# Side-chain changes in a minibinder against ubiquitin-related modifier 1 homolog

The target was ubiquitin-related modifier 1 homolog from Chlamydomonadales.

Target sequence: MVKVKIEFSGGLELLFGNQKQHDVDVPVQEGKQLTAGHLIAWTRDNMLRERPELFVKGHTVRPGILVLINECDWELSGATESTISDGDVVVFISTLHGG

Starting binder: PTEKEMLLRALRNMVLNYGLDEEDFETMKGVIKAQEEEPSEAAFKGKLDDFIVHYARKKPKATQKQKADFRRLIFTIYQAYMQIFFEELARQ

Predicted starting complex, target first:
């Protein structure tokens, strides 16, 4: 289990019961690391209530969603391959335009 | 921290990661914050282009891809910042 604080903003919270902040325990296989890509898939499968096309596209977030891991843009640490550690804060913010 | 503060910290981490310094971060932070007084995406794009020219001069080995990526990442932070700013304004 990896403990993660997830925040949704920019309207994304509406897809998750209108709740911005979520404290979750994400299961991982023994000896494996949680990646941001795995977190996104888990979030889609376990927390997302509606309109998955507004959150995910393929194996990543929809274009126009900013992803921060501990206040760093995830592209600086490998995007979907970024490692998520216990106690990390991951923020998803929908923007008006795609990147 | 507020969502806007978190975005400015993300900007700082990005500017430093690209090899610029604290003064360069303060310059771009100031450009973004000035948008609260009179929003203009066209004016911001002009300032951002100047900032990327500055980056290229300081980092002459930067590739066109690195310059384009840096520009895109800053612009995304700007868009998120202004969206949060307008949402906060609408609630007050």
């Amino acid at each position: 289990m990896v403990k993660v604080k997830i925040e949704f903003s920019g309207g994304l919270e509406l897809l998750f019961g209108n709740q911005k902040q979520h404290d979750v325990d994400v299961p991982v296989q023994e000896g494996k690391q949680l990646t941001a890509g795995h977190l996104i898939a888990w979030t889609r499968d376990n927390m997302l209530r509606e309109r998955p096309e507004l959150f995910v596209k393929g194996h990543t977030v929809r274009p126009g969603i900013l992803v921060l891991i501990n206040e760093c843009d995830w592209e600086l640490s490998g995007a979907t391959e970024s490692t998520i550690s216990d106690g990390d804060v991951v923020v998803f913010i929908s923007t008006l335009h795609g990147g | 921290p507020t969502e806007k503060e978190m975005l400015l910290r993300a900007l700082r981490n990005m500017v430093l990661n690209y090899g610029l310094d604290e003064e360069d971060f303060e310059t771009m932070k100031g450009v973004i914050k000035a948008q609260e007084e009179e929003p203009s995406e066209a004016a911001f794009k002009g300032k951002l282009d100047d900032f990327i020219v500055h980056y290229a001069r300081k980092k002459p080995k930067a590739t066109q891809k690195q310059k384009a990526d840096f520009r895109r990442l800053i612009f995304t932070i700007y868009q998120a910042y202004m969206q949060i700013f307008f949402e906060e304004l609408a609630r007050q």

All structures and binding changes came from computational predictions of the interface, not from measurements.

## Polar contacts and the start of helix 1

The short version for the first mutant, N13I+R72Y: predicted binding was far worse than for the starting design, which remained the incumbent. In binder helix 1, Asn13 had hydrogen-bonded to the backbone of target Glu71 and rested against target Cys72. In helix 4, Arg72 had formed a salt bridge with target Glu75. Isoleucine has no hydrogen-bonding side chain and tyrosine no positive charge, so either change could explain why the mutant could not be placed reliably.

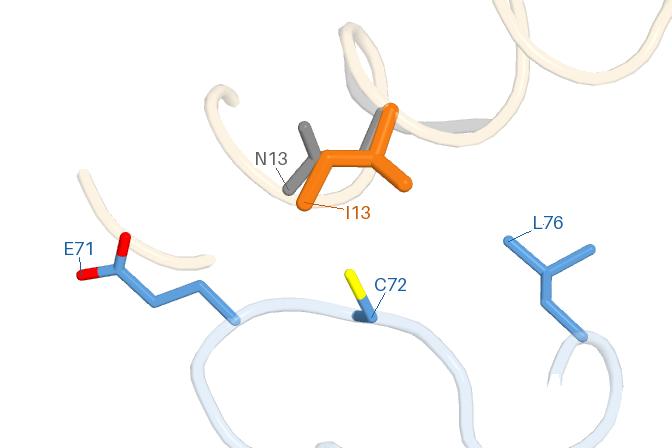
N13I laid onto the earlier pose, with the old side chain gray, the new one orange and target Glu71, Cys72 and Leu76 blue. The close-ups each come from a single predicted structure, whose polar contacts are dashed; the text follows the consensus of the predictions, so the two can differ.

The predicted interface for E87L was worse than the incumbent's. Binder Glu87, in helix 4, had only grazed target Gly10, and leucine found no lasting partner. Binder Asn13 also lost its packing against target Cys72, although other helix 1 residues gained contacts. These small shifts did not clearly explain the result.

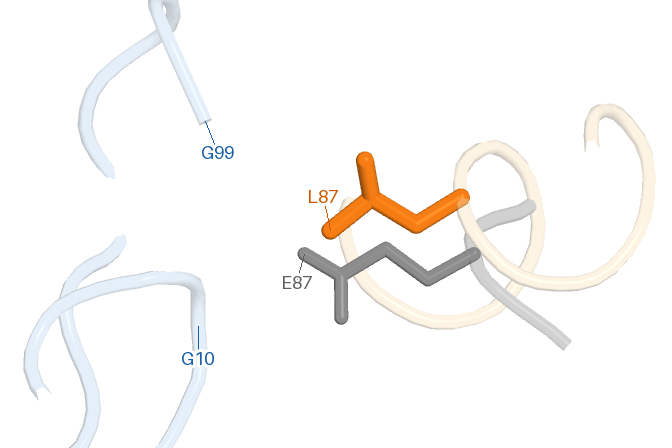
E87L with target Gly10 and Gly99.

Modelling placed M6T about level with the incumbent. Binder Met6, in helix 1, had leaned on target Val91, whereas the shorter threonine just brushed target Leu68 and Glu71. The methionine contact therefore seemed dispensable, but the change was not kept.

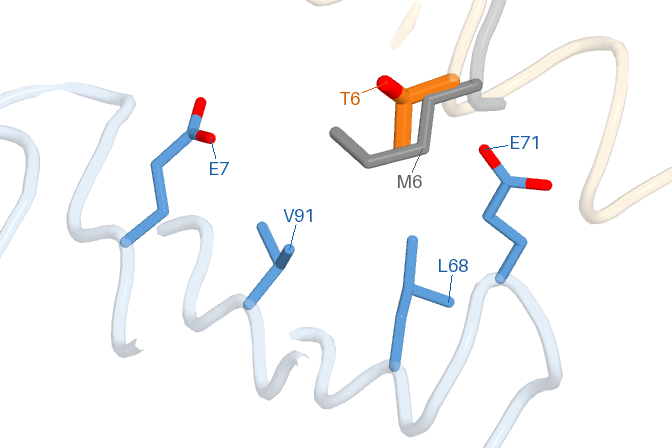
M6T with target Glu7, Leu68, Glu71 and Val91.

The computed verdict on E3W+M6F was strongly detrimental. Binder Glu3, in helix 1, had made a hydrogen bond to target Ser9 and a salt bridge with target Lys20, despite the like charge of target Glu7 nearby. The mutant gave no dependable complex. Losing those polar bonds may have hurt, as may putting two aromatic side chains a helical turn apart against the target's sheet.

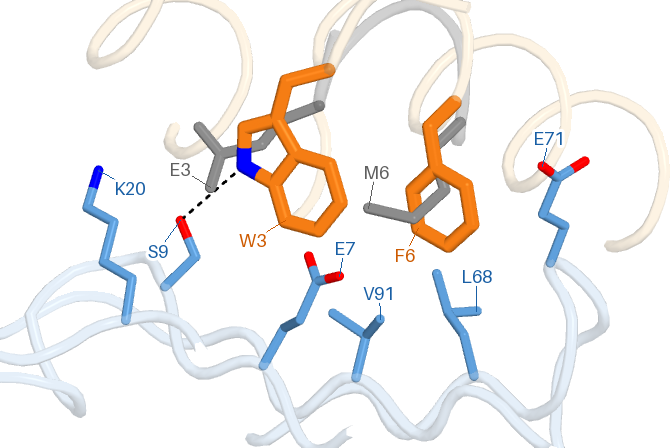
E3W+M6F with target Glu7, Ser9, Lys20, Leu68, Glu71 and Val91.

In the modelled complex, E3L+A80Y bound less favorably than the incumbent. Binder Leu3 traded the glutamate's polar bonds for packing against target Ser9 and Ile93. In helix 4, where Ala80 had made only glancing contacts, Tyr80 hydrogen-bonded to the backbone of target Gly64 and lay against target Leu66 and Thr95. Meanwhile binder Thr76 lost its packing on target Leu66, and binder Gln83 its hydrogen bond to target Leu96. The new contacts apparently did not repay the losses.

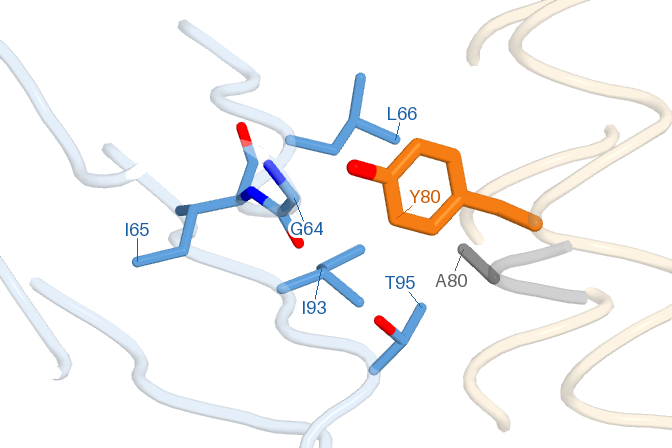
A80Y with target Gly64, Ile65, Leu66, Ile93 and Thr95.

## Facing the target's sheet and C-terminal tail

The short version for A10Y+Q83H: worse predicted binding. Binder Ala10, in helix 1, had sat against target Leu68, and tyrosine extended that contact to target Glu71, Val91 and Ile93. In helix 4, Gln83 had hydrogen-bonded to the backbone of target Ser94 and Leu96, whereas histidine lay against target Gly10 and Gly11. The whole binder shifted, and its Met6 and Arg9 lost packing contacts. Bulk at position 10 may have forced the move, though the two changes were not separated.

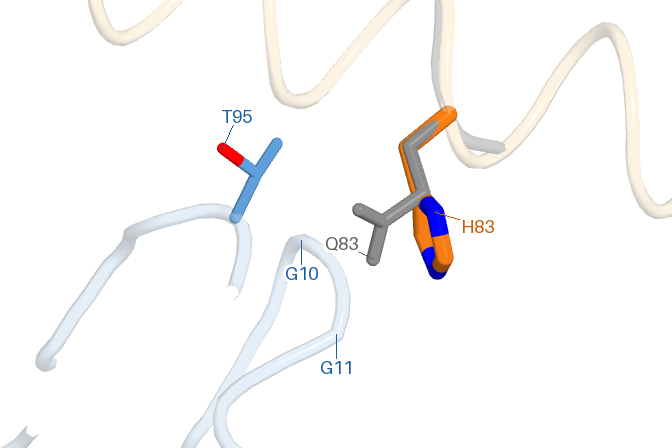
Q83H with target Gly10, Gly11 and Thr95, the old binder laid onto the new pose.

For R9Y+Q83T, the predicted interface was far worse than the incumbent's. Binder Arg9, in helix 1, had both packed against target Glu71 and paired with its charge. Tyrosine could not keep that salt bridge, and Thr83 was probably too short for the glutamine's hydrogen bonds, but no reliable structure emerged to check either idea.

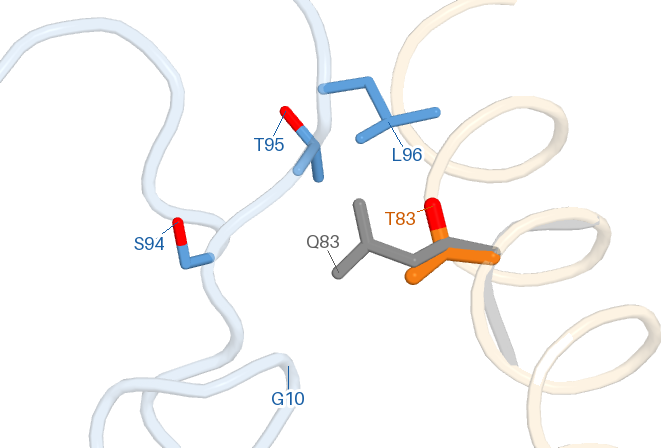
Q83T laid onto the earlier pose, with target Gly10, Ser94, Thr95 and Leu96.

The prediction put P1H+N13M below the incumbent. At the binder's N-terminus, Pro1 had scarcely reached target Glu71, and histidine made no stable contact. Binder Met13 gave up the asparagine's bond to the target Glu71 backbone and its packing against target Cys72 for a faint touch on target Leu76. That looked the likelier cause, although it was not tested alone.

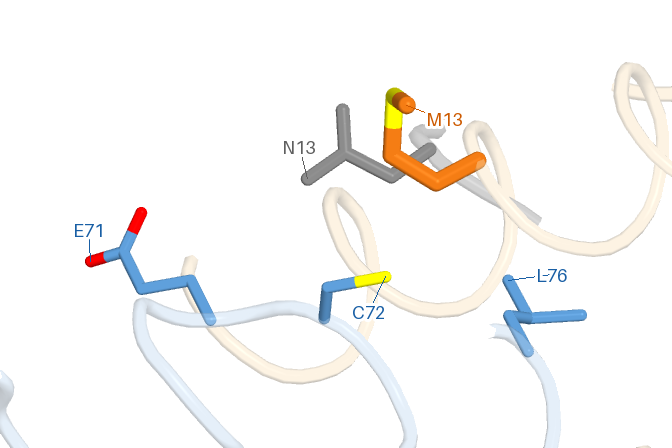
N13M with target Glu71, Cys72 and Leu76.

M14Y+Q79Y was computed to be strongly detrimental. Binder Met14, in helix 1, had rested on target Asp73, while Gln79, in helix 4, had skimmed the target's tail at Thr95, His97 and Gly98. Two rigid rings may have been harder to accommodate than two flexible chains, but the mutant's placement was too uncertain to tell.

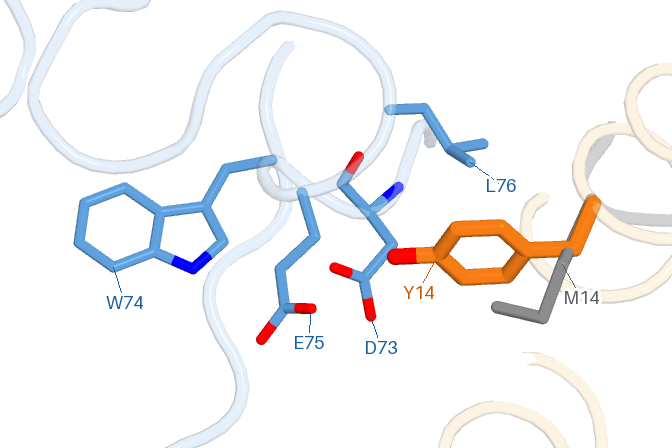
M14Y laid onto the earlier pose, with target Asp73, Trp74, Glu75 and Leu76.

In simulation, Q79R+I84V bound far less favorably than the incumbent and had no convincing pose. Binder Gln79 had met the tail only lightly, and Ile84, also in helix 4, had no consistent target partner, so the contacts did not account for so large a drop.

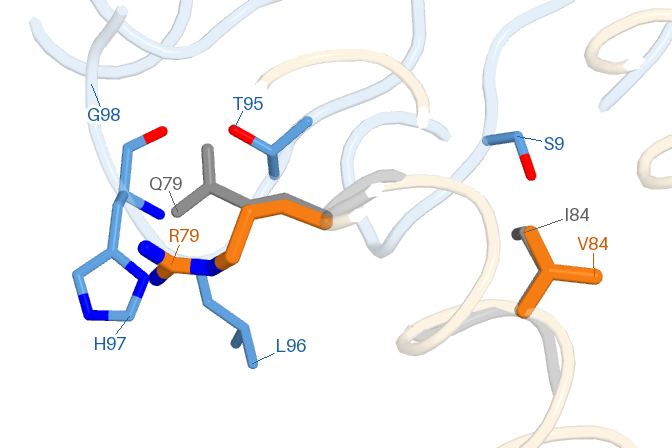
Q79R+I84V laid onto the earlier pose, with target Ser9, Thr95, Leu96, His97 and Gly98.

In short, Q79L was predicted to bind worse. Leucine packed against target His97, which the glutamine had only brushed. However, binder Asn13 lost its packing on target Cys72, and binder Arg91 came close to the like charge of target Lys20. These costs elsewhere may have outweighed the local gain.

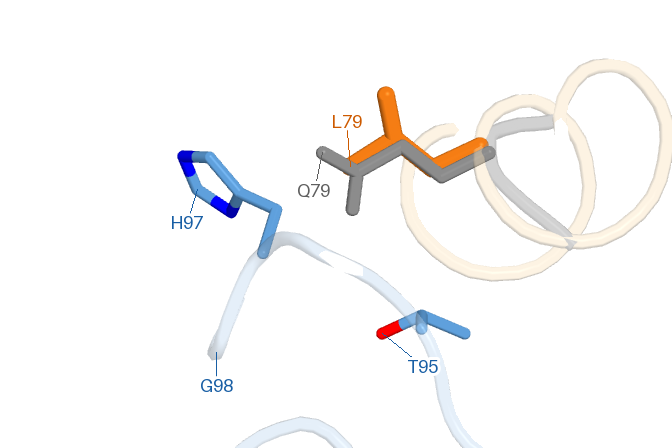
Q79L with target Thr95, His97 and Gly98.

## Along the contact face of helix 1

The predicted interface for M6I was better than the incumbent's, and this mutant took its place. Binder Ile6 gave up the methionine's packing on target Val91 and lightly touched target Glu7, Leu68 and Glu71, so the contacts offered no obvious reason. Threonine had made similar touches without benefit, which suggested that the position suited a side chain both compact and nonpolar.

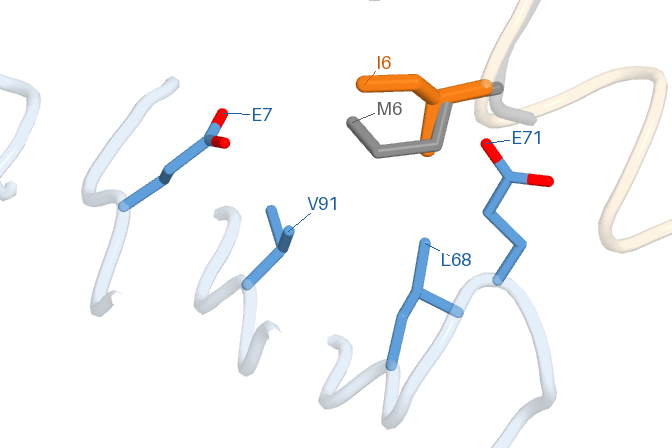
M6I with target Glu7, Leu68, Glu71 and Val91.

Modelling placed R9Y+M14L far below the new incumbent. The changes removed binder Arg9's salt bridge with target Glu71 and replaced the methionine against target Asp73, leaving no trustworthy pose. Both mutants carrying R9Y had now fallen sharply, which pointed toward the salt bridge without isolating it.

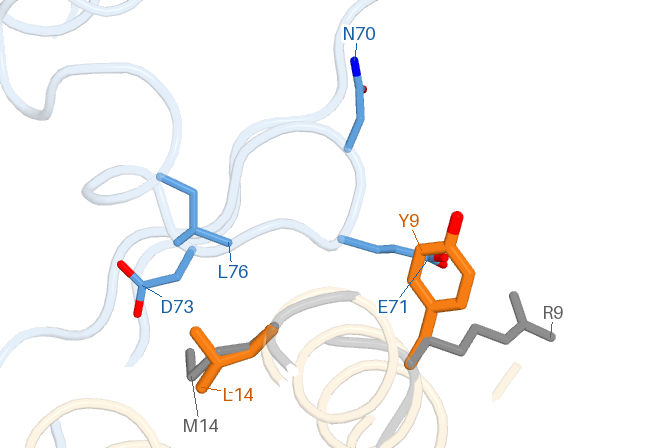
R9Y+M14L laid onto the earlier pose, with target Asn70, Glu71, Asp73 and Leu76.

The computed verdict on M14T+N17A was beneficial, and both changes joined M6I in the incumbent. Binder Thr14 only grazed target Asp73 and Leu76, while Ala17, a turn further along helix 1, kept the asparagine's packing against target Leu76. Contacts with the target's tail also grew: binder Glu41 hydrogen-bonded to its His97, and binder Gln79 and Gln83 packed against its His97 and Leu96, respectively. Smaller side chains may have let the binder settle better, and alanine suits both a helix and a leucine neighbor, but the credit belonged to the pair.

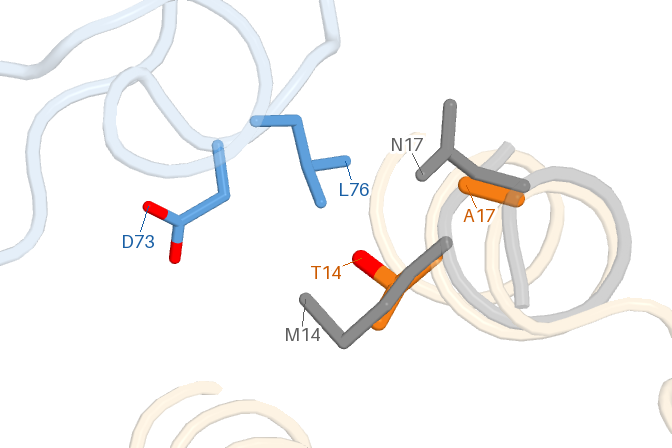
M14T+N17A with target Asp73 and Leu76.

## Helix 4 and the middle of helix 1

In the modelled complex, T76H+Q83V bound more favorably than the incumbent, and both changes were carried forward. Binder His76 kept the threonine's contact with target Leu66, and also packed against target Gly64 and hydrogen-bonded to its backbone. Glycine leaves its backbone accessible, which plausibly suited a polar ring. Binder Gln83 by then only packed against target Leu96, with no hydrogen bonds left to lose, and valine rested on target Thr95 instead. The pair came out ahead even though binder Glu41 and Gln79 lost their contacts with target His97.

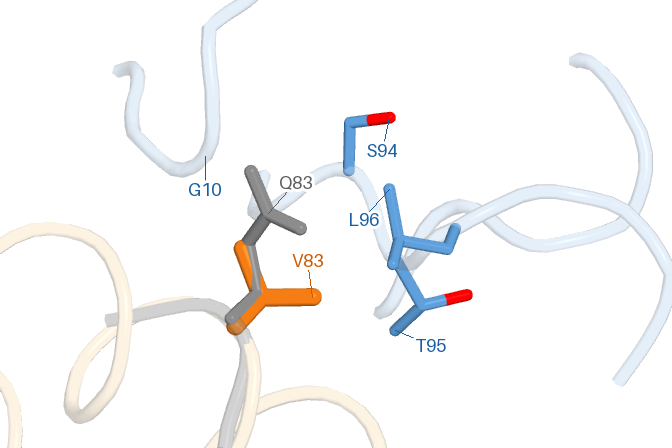
Q83V with target Gly10, Ser94, Thr95 and Leu96.

The short version for L16R: about the same predicted binding, so the incumbent stayed. Neither leucine nor arginine at this helix 1 position held a target contact, which fitted the outcome. Elsewhere, binder Leu73 gained packing against target Leu76, while binder Glu3 came near the like charge of target Glu7.

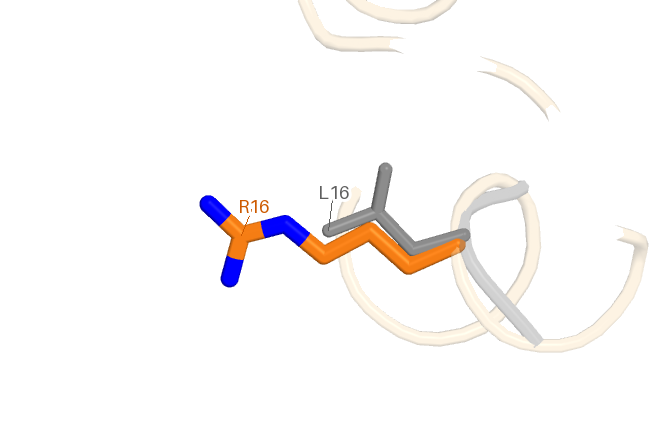
L16R, with no target residue close enough to be drawn.

The predicted interface for A10L was far worse than the incumbent's. Binder Ala10 had fitted directly against target Leu68, and with leucine there the binder could not be placed with confidence. As a lone change, this suggested room for little more than a methyl group, consistent with the shifted pose of the earlier Tyr10 mutant.

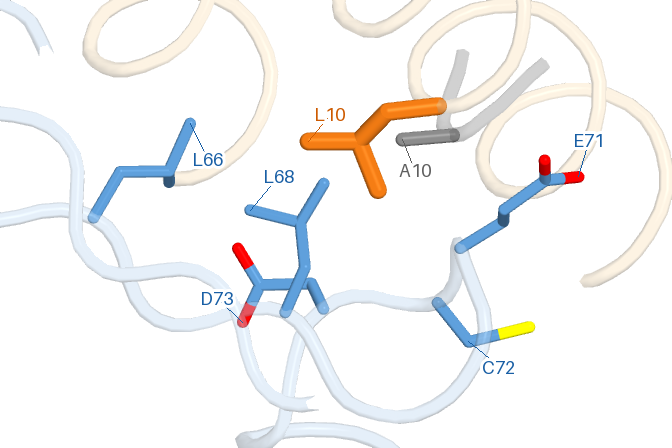
A10L with target Leu66, Leu68, Glu71, Cys72 and Asp73.

## The interface as a whole

The best design was M6I+M14T+N17A+T76H+Q83V, which had a confidently modelled interface and was predicted to bind far better than the start.

Final binder: PTEKEILLRALRNTVLAYGLDEEDFETMKGVIKAQEEEPSEAAFKGKLDDFIVHYARKKPKATQKQKADFRRLIFHIYQAYMVIFFEELARQ

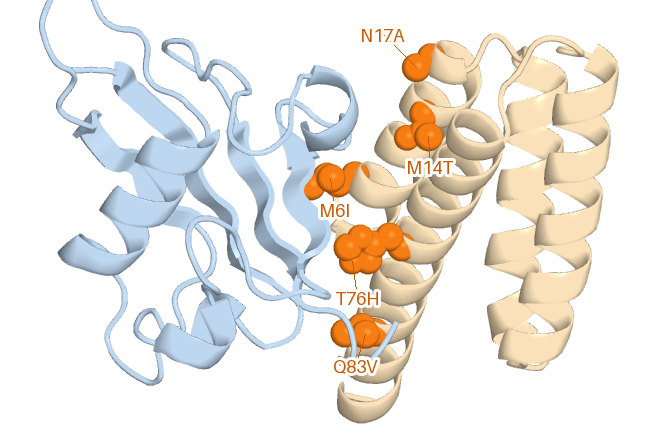
The final complex, with the target pale blue, the binder pale orange and side chains that differ from the start as orange spheres.

On binder helix 1, the predictions favored polar anchors around a snug nonpolar center. Acidic Glu3 paired with target Ser9 and Lys20, basic Arg9 with target Glu71, and the amide of Asn13 with that glutamate's backbone. Among them, binder Leu7 covered target Ile93 and small Ala10 met target Leu68. Compact side chains were preferred alongside: isoleucine at position 6, and threonine and alanine together at 14 and 17.

On helix 4, the favored design set basic Arg72 and nonpolar Leu73 against target Glu75, a hydrogen-bonding His76 against target Gly64, and Ala80 against target Ile93. Binder Gln79 and Val83 met target Thr95, and binder Glu87 met target Gly10.

The clearest things to avoid, from single changes, were bulk at binder position 10 and leucine at 79 or 87. Paired changes also argued against removing the polar groups at 3, 9, 13 and 72, and every mutant that introduced tyrosine, phenylalanine or tryptophan ranked lower. Overall, the predictions favored keeping the charge pairs and fitting modest side chains between them.